# Editing a nanobody against ribonuclease VapC

Target, the bacterial ribonuclease VapC: MNGLSYLLDTNIIIGLLIGNPDAIARLAGIDSPSCAYSAITRMELLSFPDLTDVEAAFIRQLLEPMTYLAVSRAIEDSTIEFRQFHRVKLPDAIIAATAQTHGLQLLTLDKKLAARL

Starting nanobody, numbered sequentially along its chain: EVQLVESGGGLVQPGGSLRLSCAASGRLSDLDILAWYRQAPGKGRELVAGILMGDMTEYADSVKGRFTISRDNAKNTLYLQMNSLRPEDTAVYYCVARHLVVGRDFYPPGEPLEYWGQGTLVTVSS

In silico complex, binder last:
Amino acid sequence: MNGLSYLLDTNIIIGLLIGNPDAIARLAGIDSPSCAYSAITRMELLSFPDLTDVEAAFIRQLLEPMTYLAVSRAIEDSTIEFRQFHRVKLPDAIIAATAQTHGLQLLTLDKKLAARL
Amino acid sequence: EVQLVESGGGLVQPGGSLRLSCAASGRLSDLDILAWYRQAPGKGRELVAGILMGDMTEYADSVKGRFTISRDNAKNTLYLQMNSLRPEDTAVYYCVARHLVVGRDFYPPGEPLEYWGQGTLVTVSS
């Protein structure tokens, strides 16, 4: 886990897959081993209806060099506290809590979520 | 609409090489993923290799180091270079072009998500 600096949320990773210039620019100079992704992001990326094996393979290849961060009890408690003070949906709160608990900068195309950290 | 036609299949000895081609009627650069699938006798279709528009590639473990997927957008053609062929590579090989499901909000809803060729037979036998 040494060297983690960033938590990538779902929309930045989708942006990389579809070639979104904003997502590519946000990751300029950042290498994959310094990046992590949350349980929410893993579920959101791999749960699309009609997702094919080739698409899932590319998603898994993109995630492979990054660190998966599961939901711990500490993240659960942080999520509970975060939602007591912010009106956010549970998935966003878990993502924010994951970043806060691990001391990571959240990388997202969602300016509203980023602003709450 | 995109129509895909594979060519380059045939009979080859173990250890030999073949290059498969897939010609398209529509622009392949308009699709997010280009891929080769294969279906051996009595088996289901399996992914062999894929290439994303940003040139990220993916290979089945059974072909890594032996097969190379590539594309030539000027010729509107997808290729599969197959080296060190083995009897277990015997199959009908299909060219596939598709849109990403995760990016679906960026495409018209009435457009098909994927297109398949009719296949080309590769037989690896002594």

All structures and binding effects here were predicted by a model, and experiments might show otherwise.

## Trial 1

Binder threonine 57, in CDR2, was changed to serine. Its backbone had hydrogen-bonded to target Gln61. Predicted binding stayed about the same, and the edit was not kept. Serine made the same bond, which needs no particular side chain.

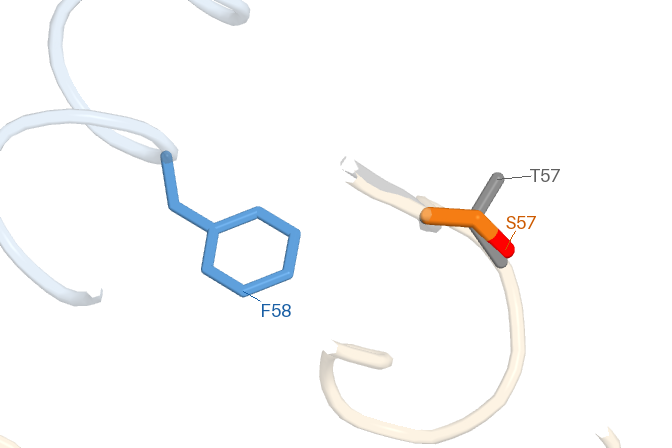
Threonine 57 to serine near target Phe58, with the old side chain gray, the new one orange and target residues blue. Only one of the repeated predictions is pictured each time, with dashes for its possible hydrogen bonds; the discussion ignores those that don't recur across predictions.

## Trial 2

Two CDR2 edits came together: methionine 56 to glutamate and glutamate 58 to isoleucine. Met56 had touched target Phe58, Gln61 and Leu62, while Glu58 had touched target Ala57 and Phe58 and hydrogen-bonded to Gln61. The pair left predicted binding essentially unchanged and was set aside. Glu56 only grazed the target, but Ile58 lay against target Ala57, Phe58 and Gln61, perhaps offsetting the loss.

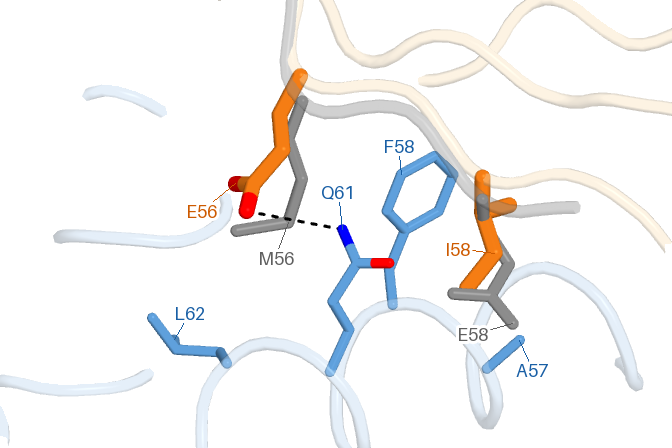
Methionine 56 to glutamate and glutamate 58 to isoleucine, with target Ala57, Phe58, Gln61 and Leu62.

## Trial 3

This trial changed binder methionine 56 to valine and leucine 100 to glycine. Met56 had rested beside target Phe58, and Leu100, in CDR3, against target Leu17, Ile18 and Glu55. The edits were predicted to weaken binding greatly, and the nanobody could not be placed reliably. Both removed nonpolar bulk, so either could have been responsible.

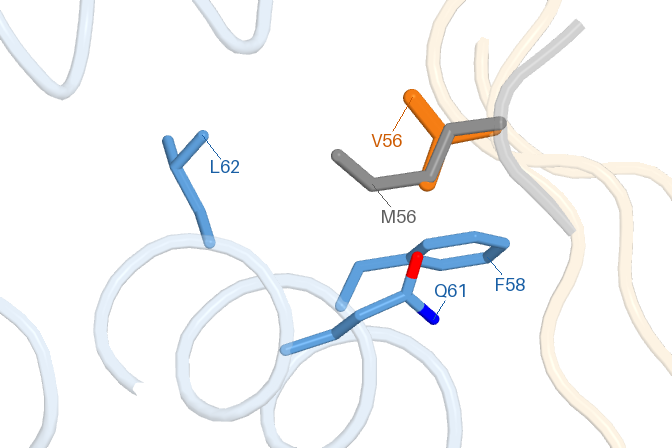
Methionine 56 to valine, laid onto the earlier design's pose, with target Phe58, Gln61 and Leu62.

## Trial 4

Binder glutamate 58, which contacted target Ala57, Phe58 and Gln61, was changed to serine. Predicted binding held steady, and the starting design stayed. Ser58 lost only Ala57, although binder Ile33 and Val101 also shed contacts. The negative charge appeared dispensable.

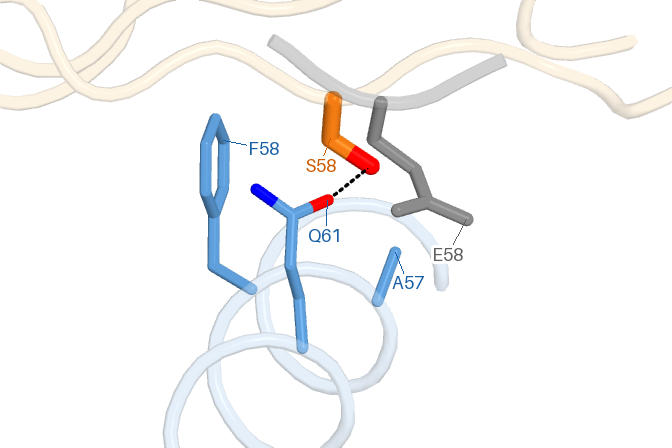
Glutamate 58 to serine, with target Ala57, Phe58 and Gln61.

## Trial 5

Binder methionine 56, lying against target Phe58, Gln61 and Leu62, was changed to glutamate alone. The edit was predicted to diminish binding sharply, and no dependable complex emerged. A carboxylate probably suited this largely nonpolar patch poorly, suggesting that Ile58 had compensated in trial 2.

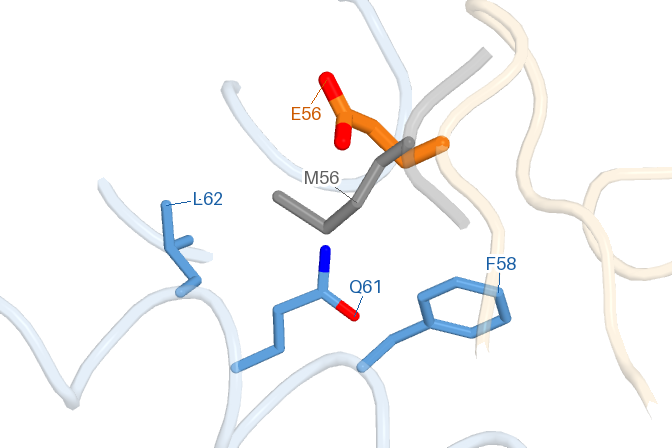
Methionine 56 to glutamate, with target Phe58, Gln61 and Leu62.

## Trial 6

Binder glutamate 58, the hydrogen-bond partner of target Gln61, was changed to proline. This was predicted to weaken binding and left the nanobody's placement uncertain. Since serine was tolerated, proline's rigid ring and missing amide hydrogen may have disturbed the backbone.

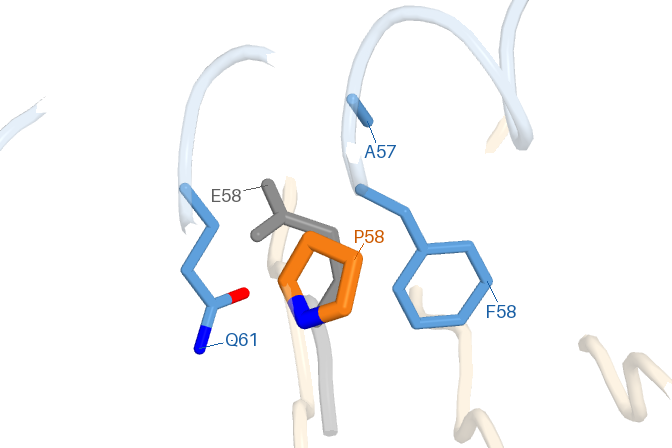
Glutamate 58 to proline, with target Ala57, Phe58 and Gln61.

## Trial 7

In CDR3, valine 101 was changed to proline. Valine had touched target Phe48, Leu51 and Glu55, hydrogen-bonding to the last through its backbone. Proline was predicted to diminish binding. No reliable structure resulted, but its inability to donate that bond was a plausible cause.

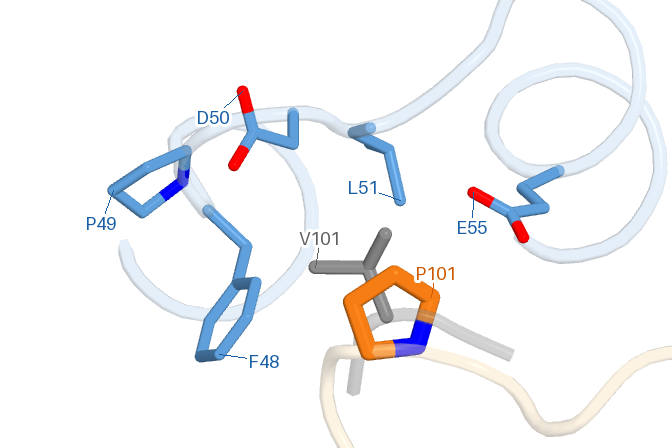
Valine 101 to proline, with target Phe48, Leu51 and Glu55.

## Trial 8

Glycine 50 in CDR2, just within reach of target Val54 and Phe58, was changed to methionine. The edit was predicted to weaken binding severely, with no well-defined complex. There was probably no room for a long side chain.

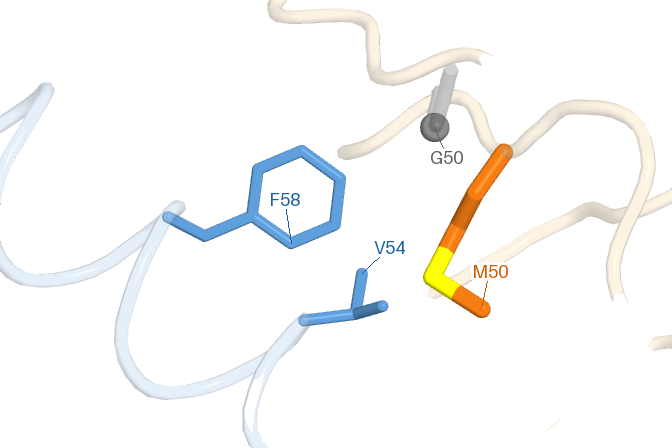
Glycine 50 to methionine, with target Val54 and Phe58.

## Trial 9

Binder leucine 100, which met target Leu17, Ile18 and Glu55, was changed to phenylalanine. Predicted to strengthen binding, this edit gave the best design so far. Phe100 kept those neighbors and reached target Phe58, suggesting that the ring filled the nonpolar space better. Binder Asp32 also gained contact with target Ile18, while binder Val102 lost its backbone hydrogen bond to target Glu55.

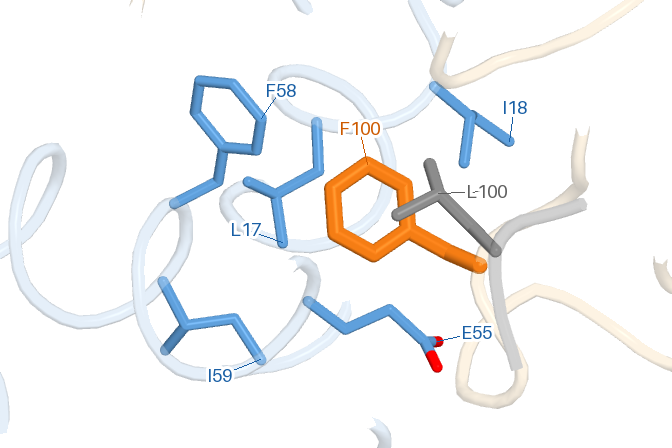
Leucine 100 to phenylalanine, with target Leu17, Ile18, Glu55 and Phe58.

## Trial 10

The binder edits were glutamate 58 to isoleucine and, in CDR3, glycine 103 to alanine. Glu58 had contacted target Ala57, Phe58 and Gln61, and Gly103 had brushed target Ile14. Together they were predicted to boost binding, and both were carried forward. Ile58 settled against target Val54 and Phe58, while Ala103 skimmed target Ile14 and Ile18. Added nonpolar surface may have helped, though neither edit was tested alone.

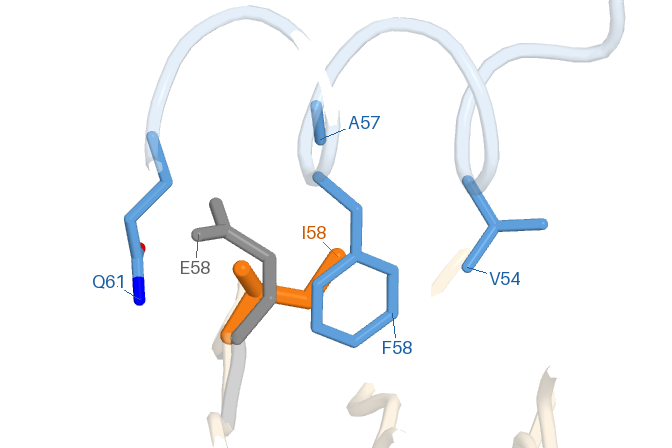
Glutamate 58 to isoleucine, with target Val54, Ala57, Phe58 and Gln61.

## Trial 11

Two CDR2 residues without lasting target contact were changed: methionine 53 to lysine and glycine 54 to isoleucine. The pair was predicted to strengthen binding and joined the best design so far. Lys53 hydrogen-bonded to the backbone of target Ile18, and Ile54 lightly touched target Leu16, Gly19 and Ile24. Either could have helped by extending the interface.

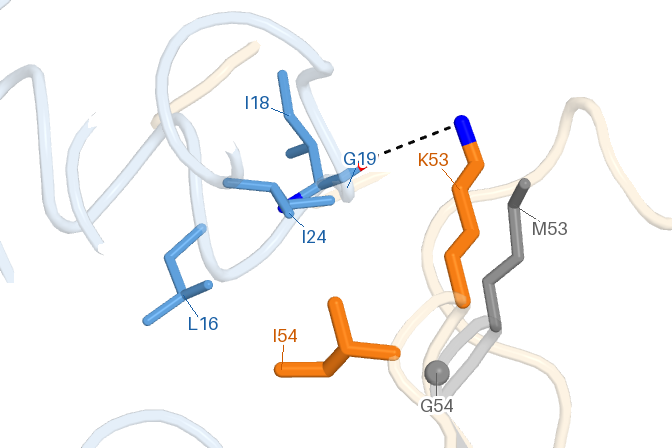
Methionine 53 to lysine and glycine 54 to isoleucine, with target Leu16, Ile18, Gly19 and Ile24.

## Trial 12

Binder methionine 56 was changed to isoleucine and phenylalanine 100 to arginine. Both old side chains had touched target Phe58, among other residues. The combination was predicted to diminish binding greatly. Ile56 lost target Gln61 and Leu62, and Arg100 touched only target Ile18. Shorter reach at 56, a charge in nonpolar surroundings at 100, or both could explain this.

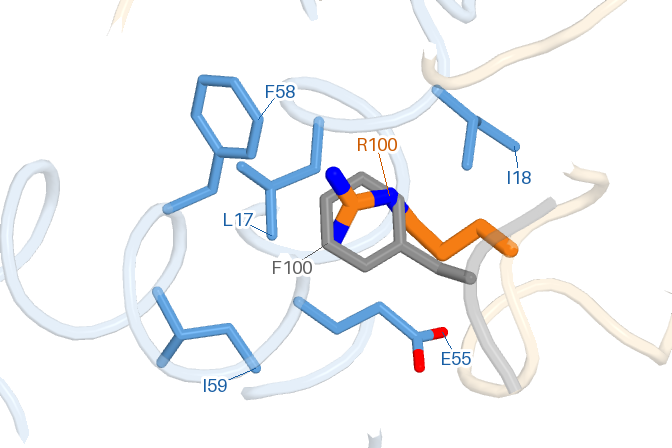
Phenylalanine 100 to arginine, with target Leu17, Ile18, Glu55 and Phe58.

## Trial 13

This trial changed isoleucine 33 to threonine in CDR1 and arginine 98 to glutamine in CDR3. Ile33 had touched target Val54, Glu55 and Phe58, and Arg98 had formed a salt bridge with that glutamate. These edits were predicted to weaken binding sharply. Neither new residue reached target Glu55, and binder Tyr37 lost its hydrogen bond to target Asp53. Losing the charge pair probably contributed, although its effect was not isolated.

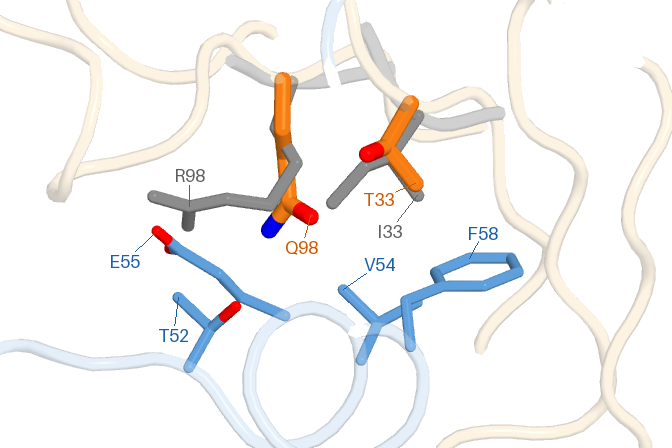
Isoleucine 33 to threonine and arginine 98 to glutamine, with target Thr52, Val54, Glu55 and Phe58.

## Trial 14

Tyrosine 107 in CDR3, which grazed target Ile18, was changed to glycine. Predicted binding hardly moved, and the edit was not kept. Gly107 made no persistent contact, so the ring had apparently contributed little.

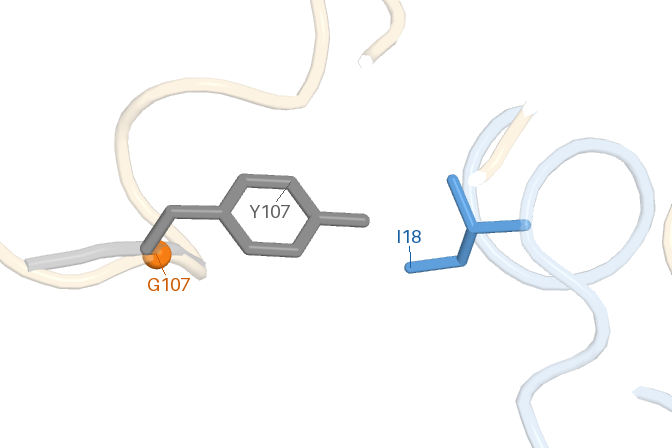
Tyrosine 107 to glycine, with target Ile18.

## Trial 15

Binder isoleucine 33 was changed to arginine and arginine 98 to lysine, replacing two partners of target Glu55. The pair was predicted to diminish binding. Arg33 touched only target Phe58, Lys98 found no stable partner, and binder Tyr37 again lost its hydrogen bond. Positive charge alone seemed insufficient, perhaps because lysine fell short or Arg33 disrupted the packing.

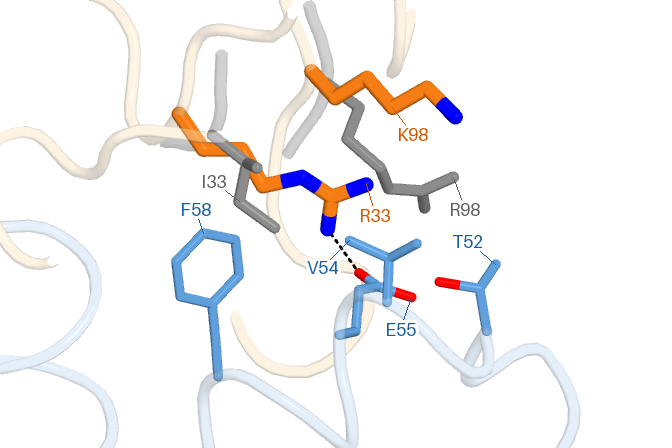
Isoleucine 33 to arginine and arginine 98 to lysine, with target Thr52, Val54, Glu55 and Phe58.

## Trial 16

The binder edits were isoleucine 33 to threonine and, in CDR3, valine 102 to tryptophan. Ile33 had met target Val54, Glu55 and Phe58, and Val102 target Ile14, Leu45 and Phe48. They were predicted to weaken binding greatly. Thr33 retained only Phe58. Trp102 traded target Leu45 for Leu17 and Ile59, while binder Arg98, Phe100 and Phe106 lost contacts. Its bulk may have displaced CDR3, but Thr33, shared with trial 13, could also have been responsible.

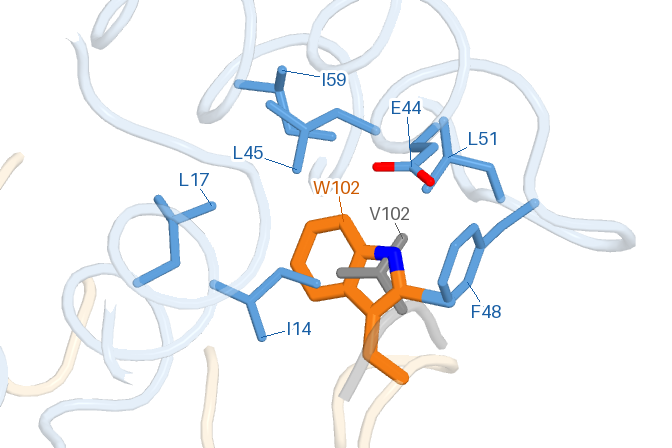
Valine 102 to tryptophan, with target Ile14, Leu17, Leu45, Phe48 and Ile59.

## What the predictions favored

The best design overall carried Lys53, Ile54, Ile58, Phe100 and Ala103, which together were predicted to strengthen binding greatly over the start.

Final nanobody: EVQLVESGGGLVQPGGSLRLSCAASGRLSDLDILAWYRQAPGKGRELVAGILKIDMTIYADSVKGRFTISRDNAKNTLYLQMNSLRPEDTAVYYCVARHFVVARDFYPPGEPLEYWGQGTLVTVSS

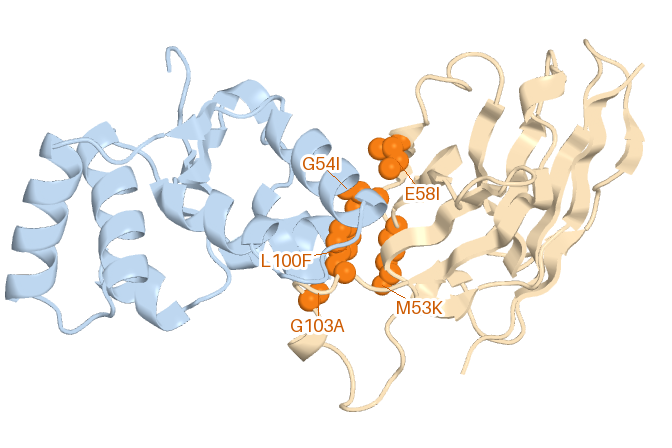
The final complex, with the target pale blue, the binder pale orange and side chains that differ from the start as orange spheres.

The predictions favored surrounding target Phe58 with nonpolar binder side chains: Ile33, Leu52, a long Met56, Ile58 and an aromatic Phe100. Compact binder valines at 101 and 102 covered target Phe48. Polar anchors completed the interface, with binder Arg98 and the Val101 backbone holding target Glu55, binder Tyr37 bonding to target Asp53, the binder's Thr57 backbone to target Gln61, and binder Lys53 to the target's Ile18 backbone.

In the binder, the predictions disfavored proline at 58 or 101, methionine at 50, and glutamate at 56 without Ile58. On the less certain evidence of paired edits, they also disfavored replacing Ile33 or Arg98, shortening Met56, putting glycine or arginine at 100, and putting tryptophan at 102.